Designing a nanobody against a bacterial calcium-binding protein

The target is a bacterial calcium-binding protein, or possibly one domain of it: MIEEATVDAYNDEEQASGFLTMIQDHLPCSFTALVVGEPVQVVGFDFGEPYETIVMAVCRRKGKRYKINVTTLEWPGPPPQGAEWIEAYRAWLRGT

The binder starts as this nanobody, numbered sequentially along the chain: EVQLVESGGGLVQPGGSLRLSCAASGVDFSTAMVGWFRQAPGKGREFVATHPRRRSSGRTNYADSVKGRFTISRDNAGNSVYLQMNSLRAEDTAVYYCLFLRMSSSGGRKASPYWGQGTQVTVSS

Structure prediction before any mutation:
């Protein structure tokens, strides 16, 4: 009959969770990306805070880990496998 | 068994139009975000457009390269998603894949993608 749980999830959180899942599933961490021109190792993806719907990259640089907005990532060469999902997320955020 | 079947591709001249269709069976489209991706020879798969599960929960989205020329739409009663492609250019040449992205409802953050087999669009003078 009806998929009752999916009927209840109308908001941006549901869609952001979908993007996070696709990004987690399709980008082969770890890989190198650029953040404001500086190389970092992307080791994963998550939301920034509990109850937030902002997809973050979990990065490692000089032995330290931190989260940054995934849309800040730039590619030093060809985009990594799965990067089309990050582009879809960027487009979704612009509301266009 | 989930099946997605794309149709509507073909050969068209620059500036022309095509309408792609994707029909689904084995799944209820009303439970999913749907979309279109494309892949040109020798290149990676590229985002084209997405349509939210419900208009009240989000907006249609487009890659910058197709914005203003392509329009995604859906028909949940007919389990179908469409891509109207106008003002076609040579760089639009690719295999176009429809996407059905089923979202988890269990409070988790899971989504499950299903892809069609693709339909070829060739834009050539």
């Amino acid at each position: 009959m009806i998929e009752e749980a999916t009927v209840d999830a109308y908001n941006d959180e549901e869609q952001a969770s979908g993007f996070l899942t696709m990004i987690q599933d399709h980008l082969p961490c770890s890989f190198t990306a650029l953040v404001v021109g500086e190389p970092v190792q992307v080791v994963g993806f998550d939301f920034g805070e509990p109850y937030e719907t902002i997809v973050m990259a979990v990065c490692r640089r000089k032995g330290k880990r931190y989260k940054i907005n995934v849309t800040t990532l730039e590619w030093p060469g060809p985009p990594p496998q799965g990067a089309e999902w990050i582009e879809a997320y960027r487009a979704w955020l612009r509301g266009t | 068994e989930v099946q997605l079947v794309e149709s509507g591709g073909g050969l068209v001249q620059p500036g022309g139009s095509l309408r792609l269709s994707c029909a689904a069976s084995g799944v209820d489209f009303s439970t999913a975000m749907v979309g279109w991706f494309r892949q040109a020879p020798g290149k990676g798969r590229e985002f084209v457009a997405t349509h939210p599960r419900r208009r009240s929960s989000g907006r249609t989205n487009y890659a910058d390269s197709v914005k203003g020329r392509f329009t995604i739409s859906r028909d949940n009663a007919g389990n179908s998603v469409y891509l109207q492609m106008n003002s076609l250019r040579a760089e639009d040449t690719a295999v176009y894949y429809c996407l059905f992205l089923r979202m988890s409802s269990s409070g988790g953050r899971k989504a499950s993608p299903y892809w069609g087999q693709g339909t070829q669009v060739t834009v050539s003078s």

All structures and binding changes here are computed predictions, and none has been measured.

Problem: In trial 1, is the binder predicted to hold the target as well after the mutation S to G at position 56, in CDR2?

Solution: Yes, and even better, so this becomes the running best. S56 has no lasting contact, while G56 grazes the target's D8. The binder's N61 gains hydrogen bonds to the target backbone at A88 and W92, and its K67 no longer sits near the target's like-charged R94. Glycine's flexibility may let the binder settle more comfortably.

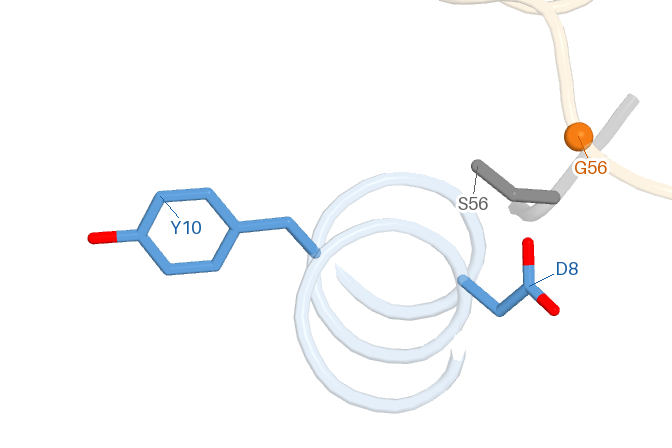
S to G at position 56 near the target's D8 and Y10, with the old side chain gray, the new one orange and target residues blue. Throughout, dashed lines are the polar contacts of just the one model drawn; a bond that most other predictions lack is treated as absent in the text.

Problem: Would R to S at position 54 (CDR2), together with A to F at position 111 (CDR3), hurt binding?

Solution: Yes, the pair is predicted to hurt badly. In the running best, R54 makes a backbone hydrogen bond with the target's N11, and A111 rests against the target's T21. The variant cannot be placed reliably. A phenyl ring may not fit where a methyl group did, but either mutation could be responsible.

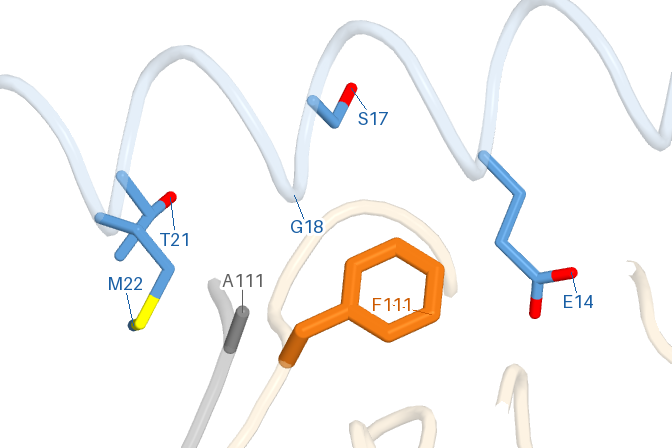
A to F at position 111, overlaid on the earlier pose, with the target's S17, G18, T21 and M22.

Problem: What is the expected outcome of R to Y at position 53 (CDR2) with L to I at position 101 (CDR3)?

Solution: Probably much weaker binding. R53 forms a salt bridge with the target's E14, and L101 lies against the target's helix at G18 and M22. Tyrosine removes the charge and isoleucine moves the branch toward the backbone. With no dependable pose for the variant, neither can be singled out.

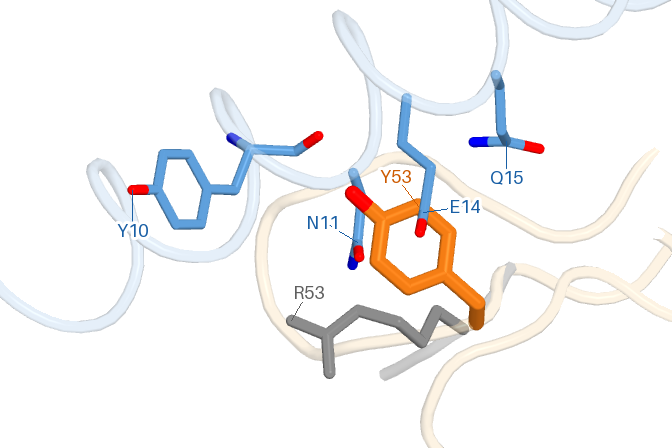
R to Y at position 53, overlaid on the earlier pose, with the target's Y10, N11, E14 and Q15.

Problem: Is the predicted effect of T to N at position 31, in CDR1, positive, negative or null?

Solution: Negative. Neither residue keeps in contact with the target, so the effect is presumably indirect. The binder's M33, S57 and M103 gain contacts, but its R59 loses a salt bridge to the target's D12, and its N61 loses the hydrogen bond to A88.

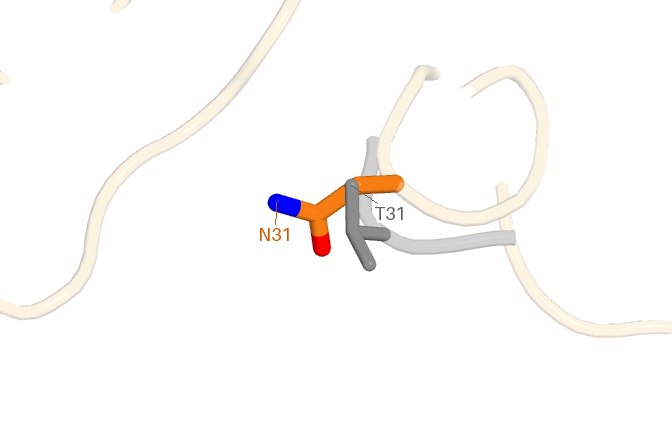
T to N at position 31, with no target residue close enough to draw.

Problem: Does the binder hold on as well with L to F at position 101 alone?

Solution: No, it is predicted to hold on far less well. Leucine fits against the target's G18 and M22, whereas the phenylalanine variant finds no convincing position. Both side chains are hydrophobic, which suggests that the wider, rigid ring is the wrong shape for this spot.

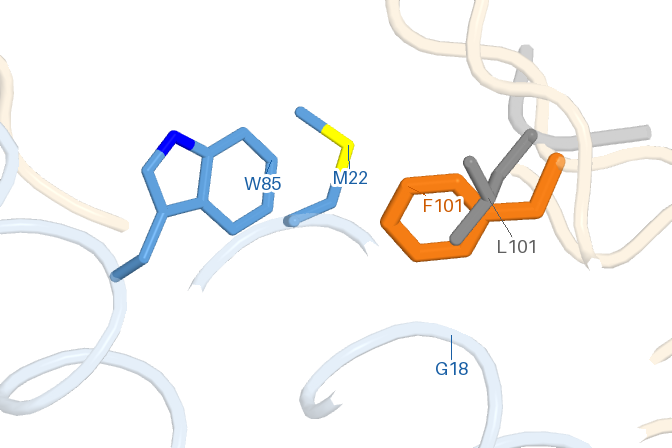
L to F at position 101, with the target's G18, M22 and W85.

Problem: Would L to I at position 99, in CDR3, hurt how the binder sticks?

Solution: Yes, it is predicted to hurt. Both residues lie against the target's W85, so the contacts do not explain the drop. Leucine's branching may simply match the flat indole ring better.

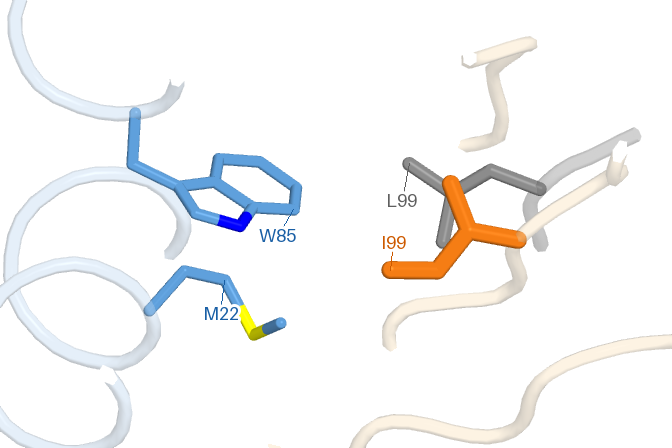
L to I at position 99, with the target's M22 and W85.

Problem: What is the expected outcome of R to Y at position 59, in CDR2?

Solution: Probably greatly diminished binding. R59 pairs with the target's acidic D12, and the tyrosine variant has no trustworthy pose. A neutral, stiff ring plausibly cannot replace arginine's charge and flexible reach.

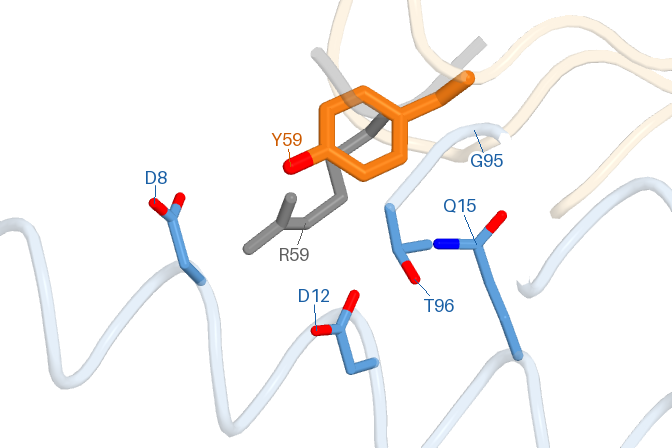
R to Y at position 59, with the target's D8, D12, Q15, G95 and T96.

Problem: Is the predicted effect of R to Q at position 55 (CDR2) plus L to F at position 99 positive, negative or null?

Solution: Strongly negative. R55 only brushes the target's V7 and N11, while L99 sits against W85. The variant's placement is uncertain. Crowding at W85 would fit the sensitivity of position 99 seen earlier, though the lost arginine may also matter.

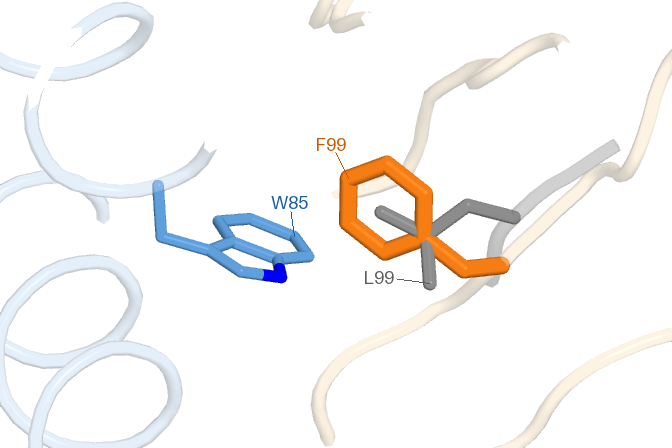
L to F at position 99, with the target's W85.

Problem: Does the binder hold on as well with P to G at position 113, in CDR3?

Solution: No, its predicted hold is weaker. The proline ring rests on the target's M22, and with glycine no clear pose emerges. Glycine gives up both a hydrophobic surface and a restraint on the loop, and either could count.

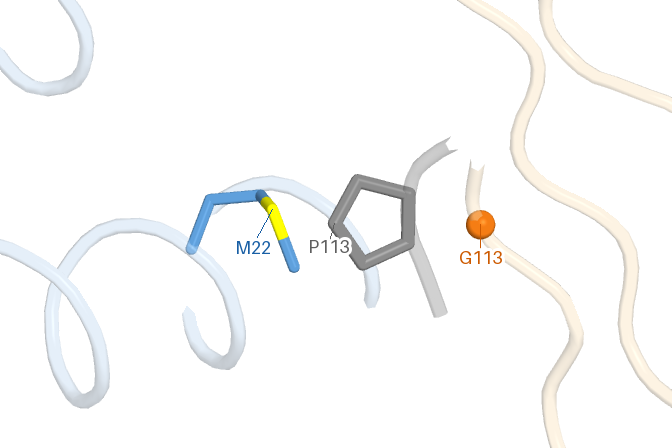
P to G at position 113, overlaid on the earlier pose, with the target's M22.

Problem: Would P to V at position 113 hurt binding?

Solution: Yes, it is predicted to hurt severely. Valine could in principle offer the target's M22 a hydrophobic partner, yet this variant also lacks a reliable pose. Together, the two substitutions suggest that proline's particular shape or backbone restraint is what matters.

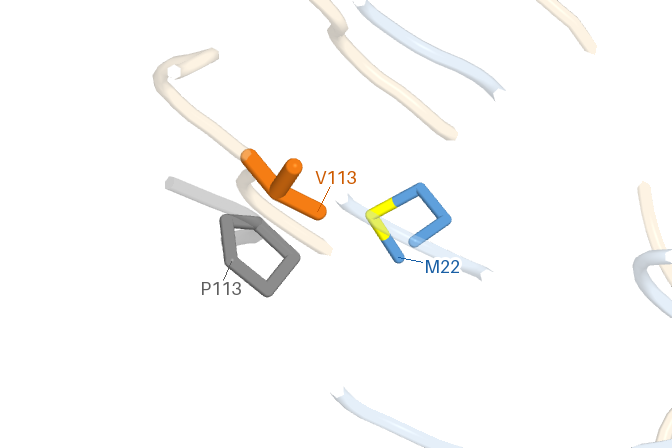
P to V at position 113, with the target's M22.

Problem: What is the expected outcome of G to P at position 58, in CDR2?

Solution: Probably diminished binding. Both residues just skim the target's G95, and the binder's M33 even gains contact with the target's F19. The contacts give no reason for the loss, although proline may constrain this loop awkwardly.

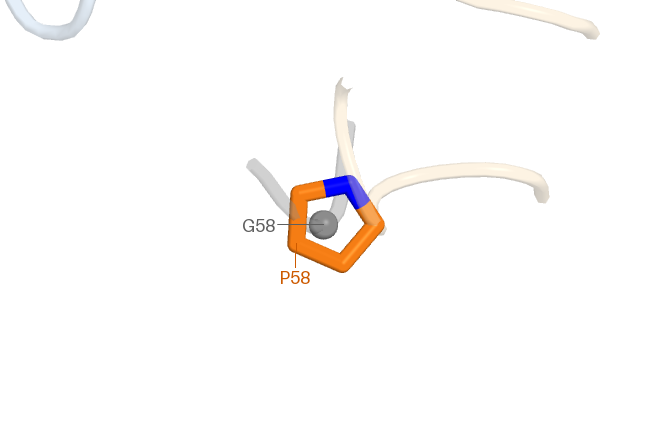
G to P at position 58, with no target residue close enough to draw.

Problem: Is the predicted effect of G to E at position 58 positive, negative or null?

Solution: Positive, and the mutation joins the running best. The light touch on the target's G95 goes, and E58 has no steady partner. The binder's M33, M103 and A111 gain contacts with the target's F19, Q15 and G18 respectively, while N61 loses its hydrogen bonds to A88 and W92. The benefit seems indirect, perhaps a closer fit along the helix bearing G18.

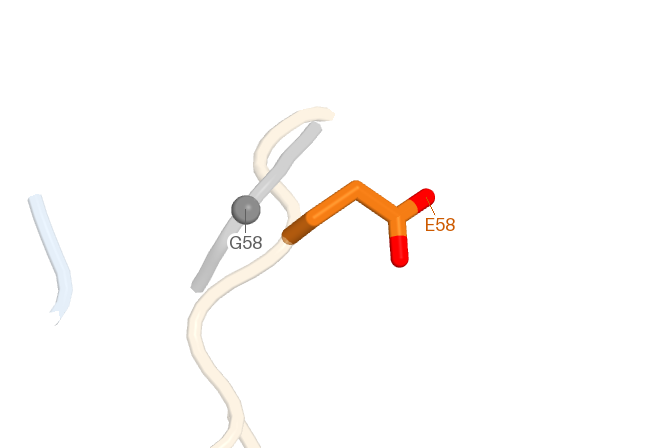
G to E at position 58, with no target residue close enough to draw.

Problem: Does the binder hold on as well with M to F at position 103, in CDR3?

Solution: No, it is expected to hold on less well. Methionine lies across the target's E14 and Q15, whereas phenylalanine keeps only E14, and the binder's A111 loses contact with G18. A flexible chain probably follows this surface better than a ring.

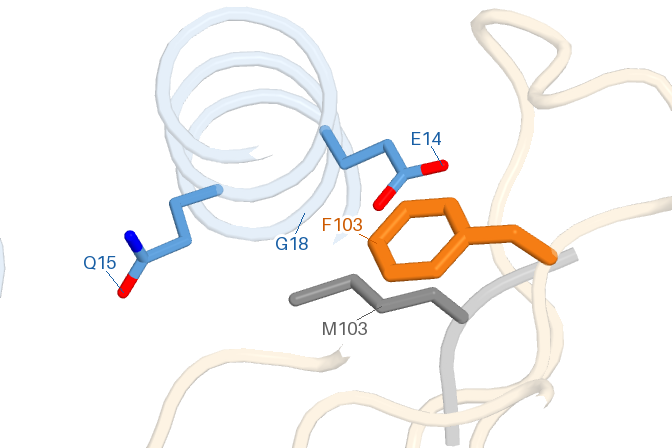
M to F at position 103, with the target's E14, Q15 and G18.

Problem: Would R to H at position 53 hurt binding?

Solution: Yes, it is predicted to hurt. The salt bridge to the target's E14 becomes a hydrogen bond, and histidine also leans on the target's N11. Shorter and mostly uncharged, it appears to be an incomplete substitute for arginine.

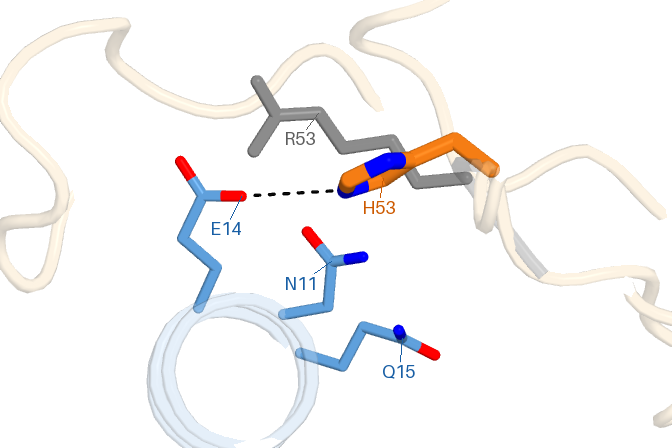
R to H at position 53, with the target's N11, E14 and Q15.

Problem: What is the expected outcome of P to G at position 52 (CDR2) with G to S at position 108 (CDR3)?

Solution: Probably much improved binding, and both mutations enter the running best. Neither original residue has a steady contact, nor does S108, and G52 only grazes the target's Q15. The larger changes are elsewhere. The binder's M33 now meets the target's W92, and R53 lies against Y10 and makes a backbone hydrogen bond with W92. Meanwhile R53 and R59 give up their salt bridges to the target's E14 and D12, so those pairings are evidently dispensable in this arrangement. Removing proline may free CDR2 to reorganize, but the two mutations are not tested separately.

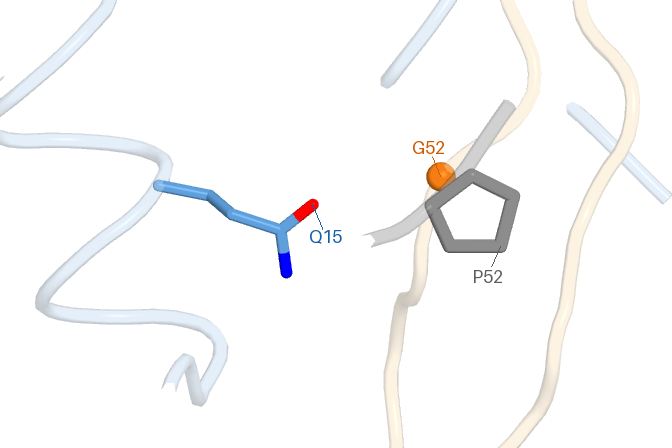
P to G at position 52, with the target's Q15.

Problem: Is the predicted effect of T to N at position 31 with R to Y at position 54 positive, negative or null?

Solution: Strongly negative. Position 31 brushes the target's Y10 either way. R54 now lies along the target's W92 and L93 and hydrogen bonds to the L93 backbone, while tyrosine keeps only the W92 contact. The binder's M33 also loses W92, and R59 loses a hydrogen bond to the G95 backbone. Arginine's reach looks useful, but the mutation at 31 was unfavorable alone earlier and may share the blame.

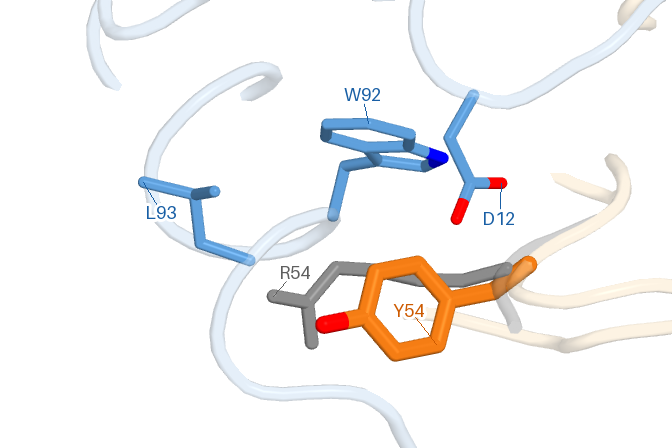
R to Y at position 54, with the target's D12, W92 and L93.

Problem: Does the current running best hold on as well with L to F at position 101?

Solution: No, the predicted hold is again far weaker. Leucine now spans the target's M22 and W85. Phenylalanine touches G18 and M22 instead, and the binder shifts. New contacts form, including a salt bridge from the binder's R102 to the target's E14, but the binder's M33, F47 and R53 lose the target's W92, E84 and Y10 respectively. The ring seems too bulky to fit without displacing the binder.

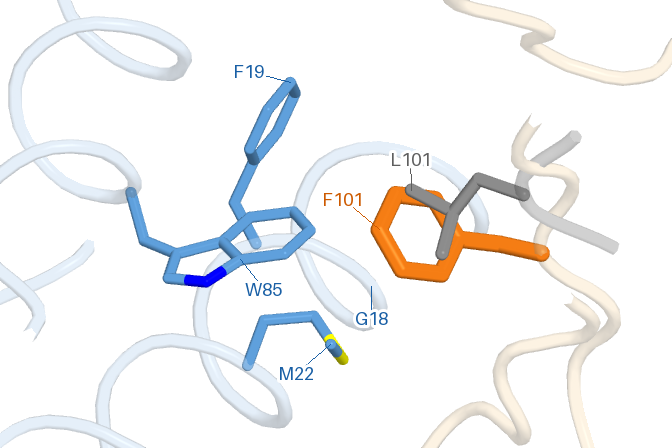
L to F at position 101, with the target's G18, F19, M22 and W85.

Problem: Would E to K at position 58 hurt binding?

Solution: Yes, it is predicted to hurt a great deal. E58 lightly touches the target's T96, and lysine has no lasting contact. The binder's M103 gains the target's E14, but its M33, L101 and R109 lose W92, W85 and T21 respectively. One possibility is that glutamate steadies the arginine-rich CDR2, whereas another positive charge unsettles it.

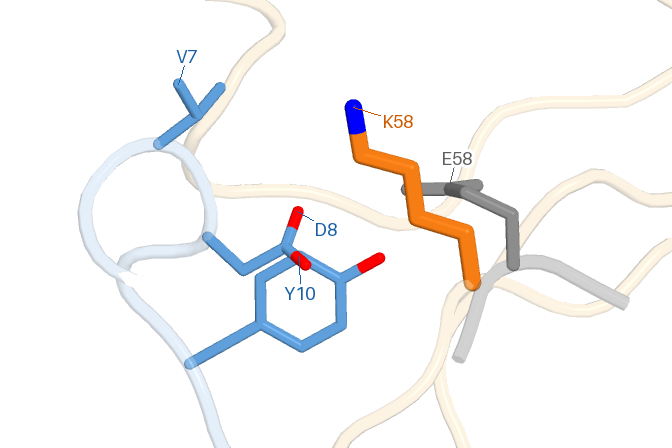
E to K at position 58, with the target's V7, D8 and Y10.

Problem: What is the expected outcome of R to Q at position 53 with K to S at position 110 (CDR3)?

Solution: Probably diminished binding. Q53 keeps the backbone hydrogen bonds with the target's Q15 and W92 but loses Y10. K110 rests against the target's S17, while serine only skims T21. The binder's M103 gains the target's G18, and R109 loses its close fit against T21. Both mutations shorten a side chain and remove a charge, so either may be the cause.

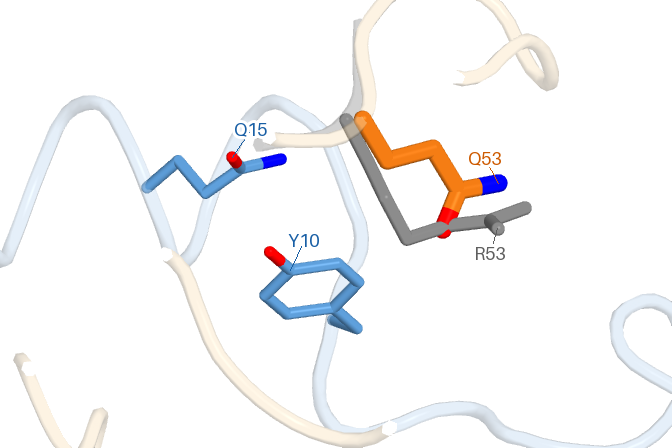
R to Q at position 53, with the target's Y10 and Q15.

The best design overall comes from trial 15 and carries P to G at position 52, S to G at 56, G to E at 58 and G to S at 108. It is predicted to bind far better than the start, with a confidently modelled interface.

Its sequence is: EVQLVESGGGLVQPGGSLRLSCAASGVDFSTAMVGWFRQAPGKGREFVATHGRRRGSERTNYADSVKGRFTISRDNAGNSVYLQMNSLRAEDTAVYYCLFLRMSSSGSRKASPYWGQGTQVTVSS

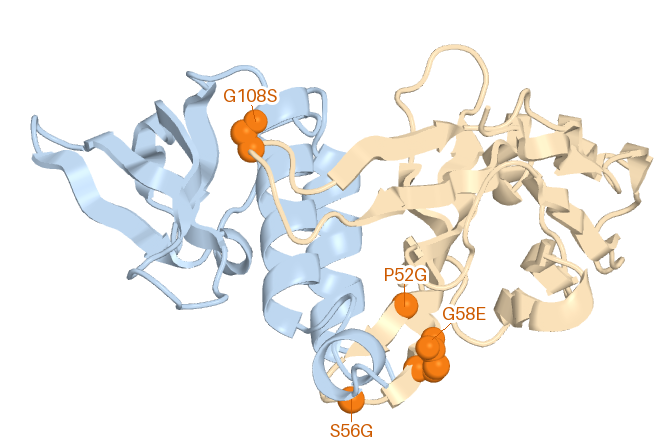
The whole final complex, with the target pale blue, the binder pale orange and side chains that differ from the start as orange spheres.

For this target, the predictions favor closely fitted hydrophobic side chains against two helices. The binder's L99, L101 and P113 cover the target's W85 and M22, while M33 and M103 supply flexible chains against W92, F19, Q15 and Y10. The framework aromatics F37, F47 and W115 cover the target's helix from E84 to A91, though no trial mutates them.

Around that core, the predictions favor long polar side chains: the binder's R53 against the target's Y10, R54 along W92 and L93, and R59 at G95 and T96. The final model also has salt bridges from the binder's D64 to the target's R94 and from R109 to D25. The gains come from positions with little direct contact, favoring glycine at 56, glutamate at 58, and glycine at 52 together with serine at 108.

The predictions argue against phenylalanine at binder positions 101 and 103, isoleucine at 99, glycine or valine at 113, histidine at 53, tyrosine at 59, proline or lysine at 58, and asparagine at 31. Above all, they favor keeping the snug core and adjusting the loops around it.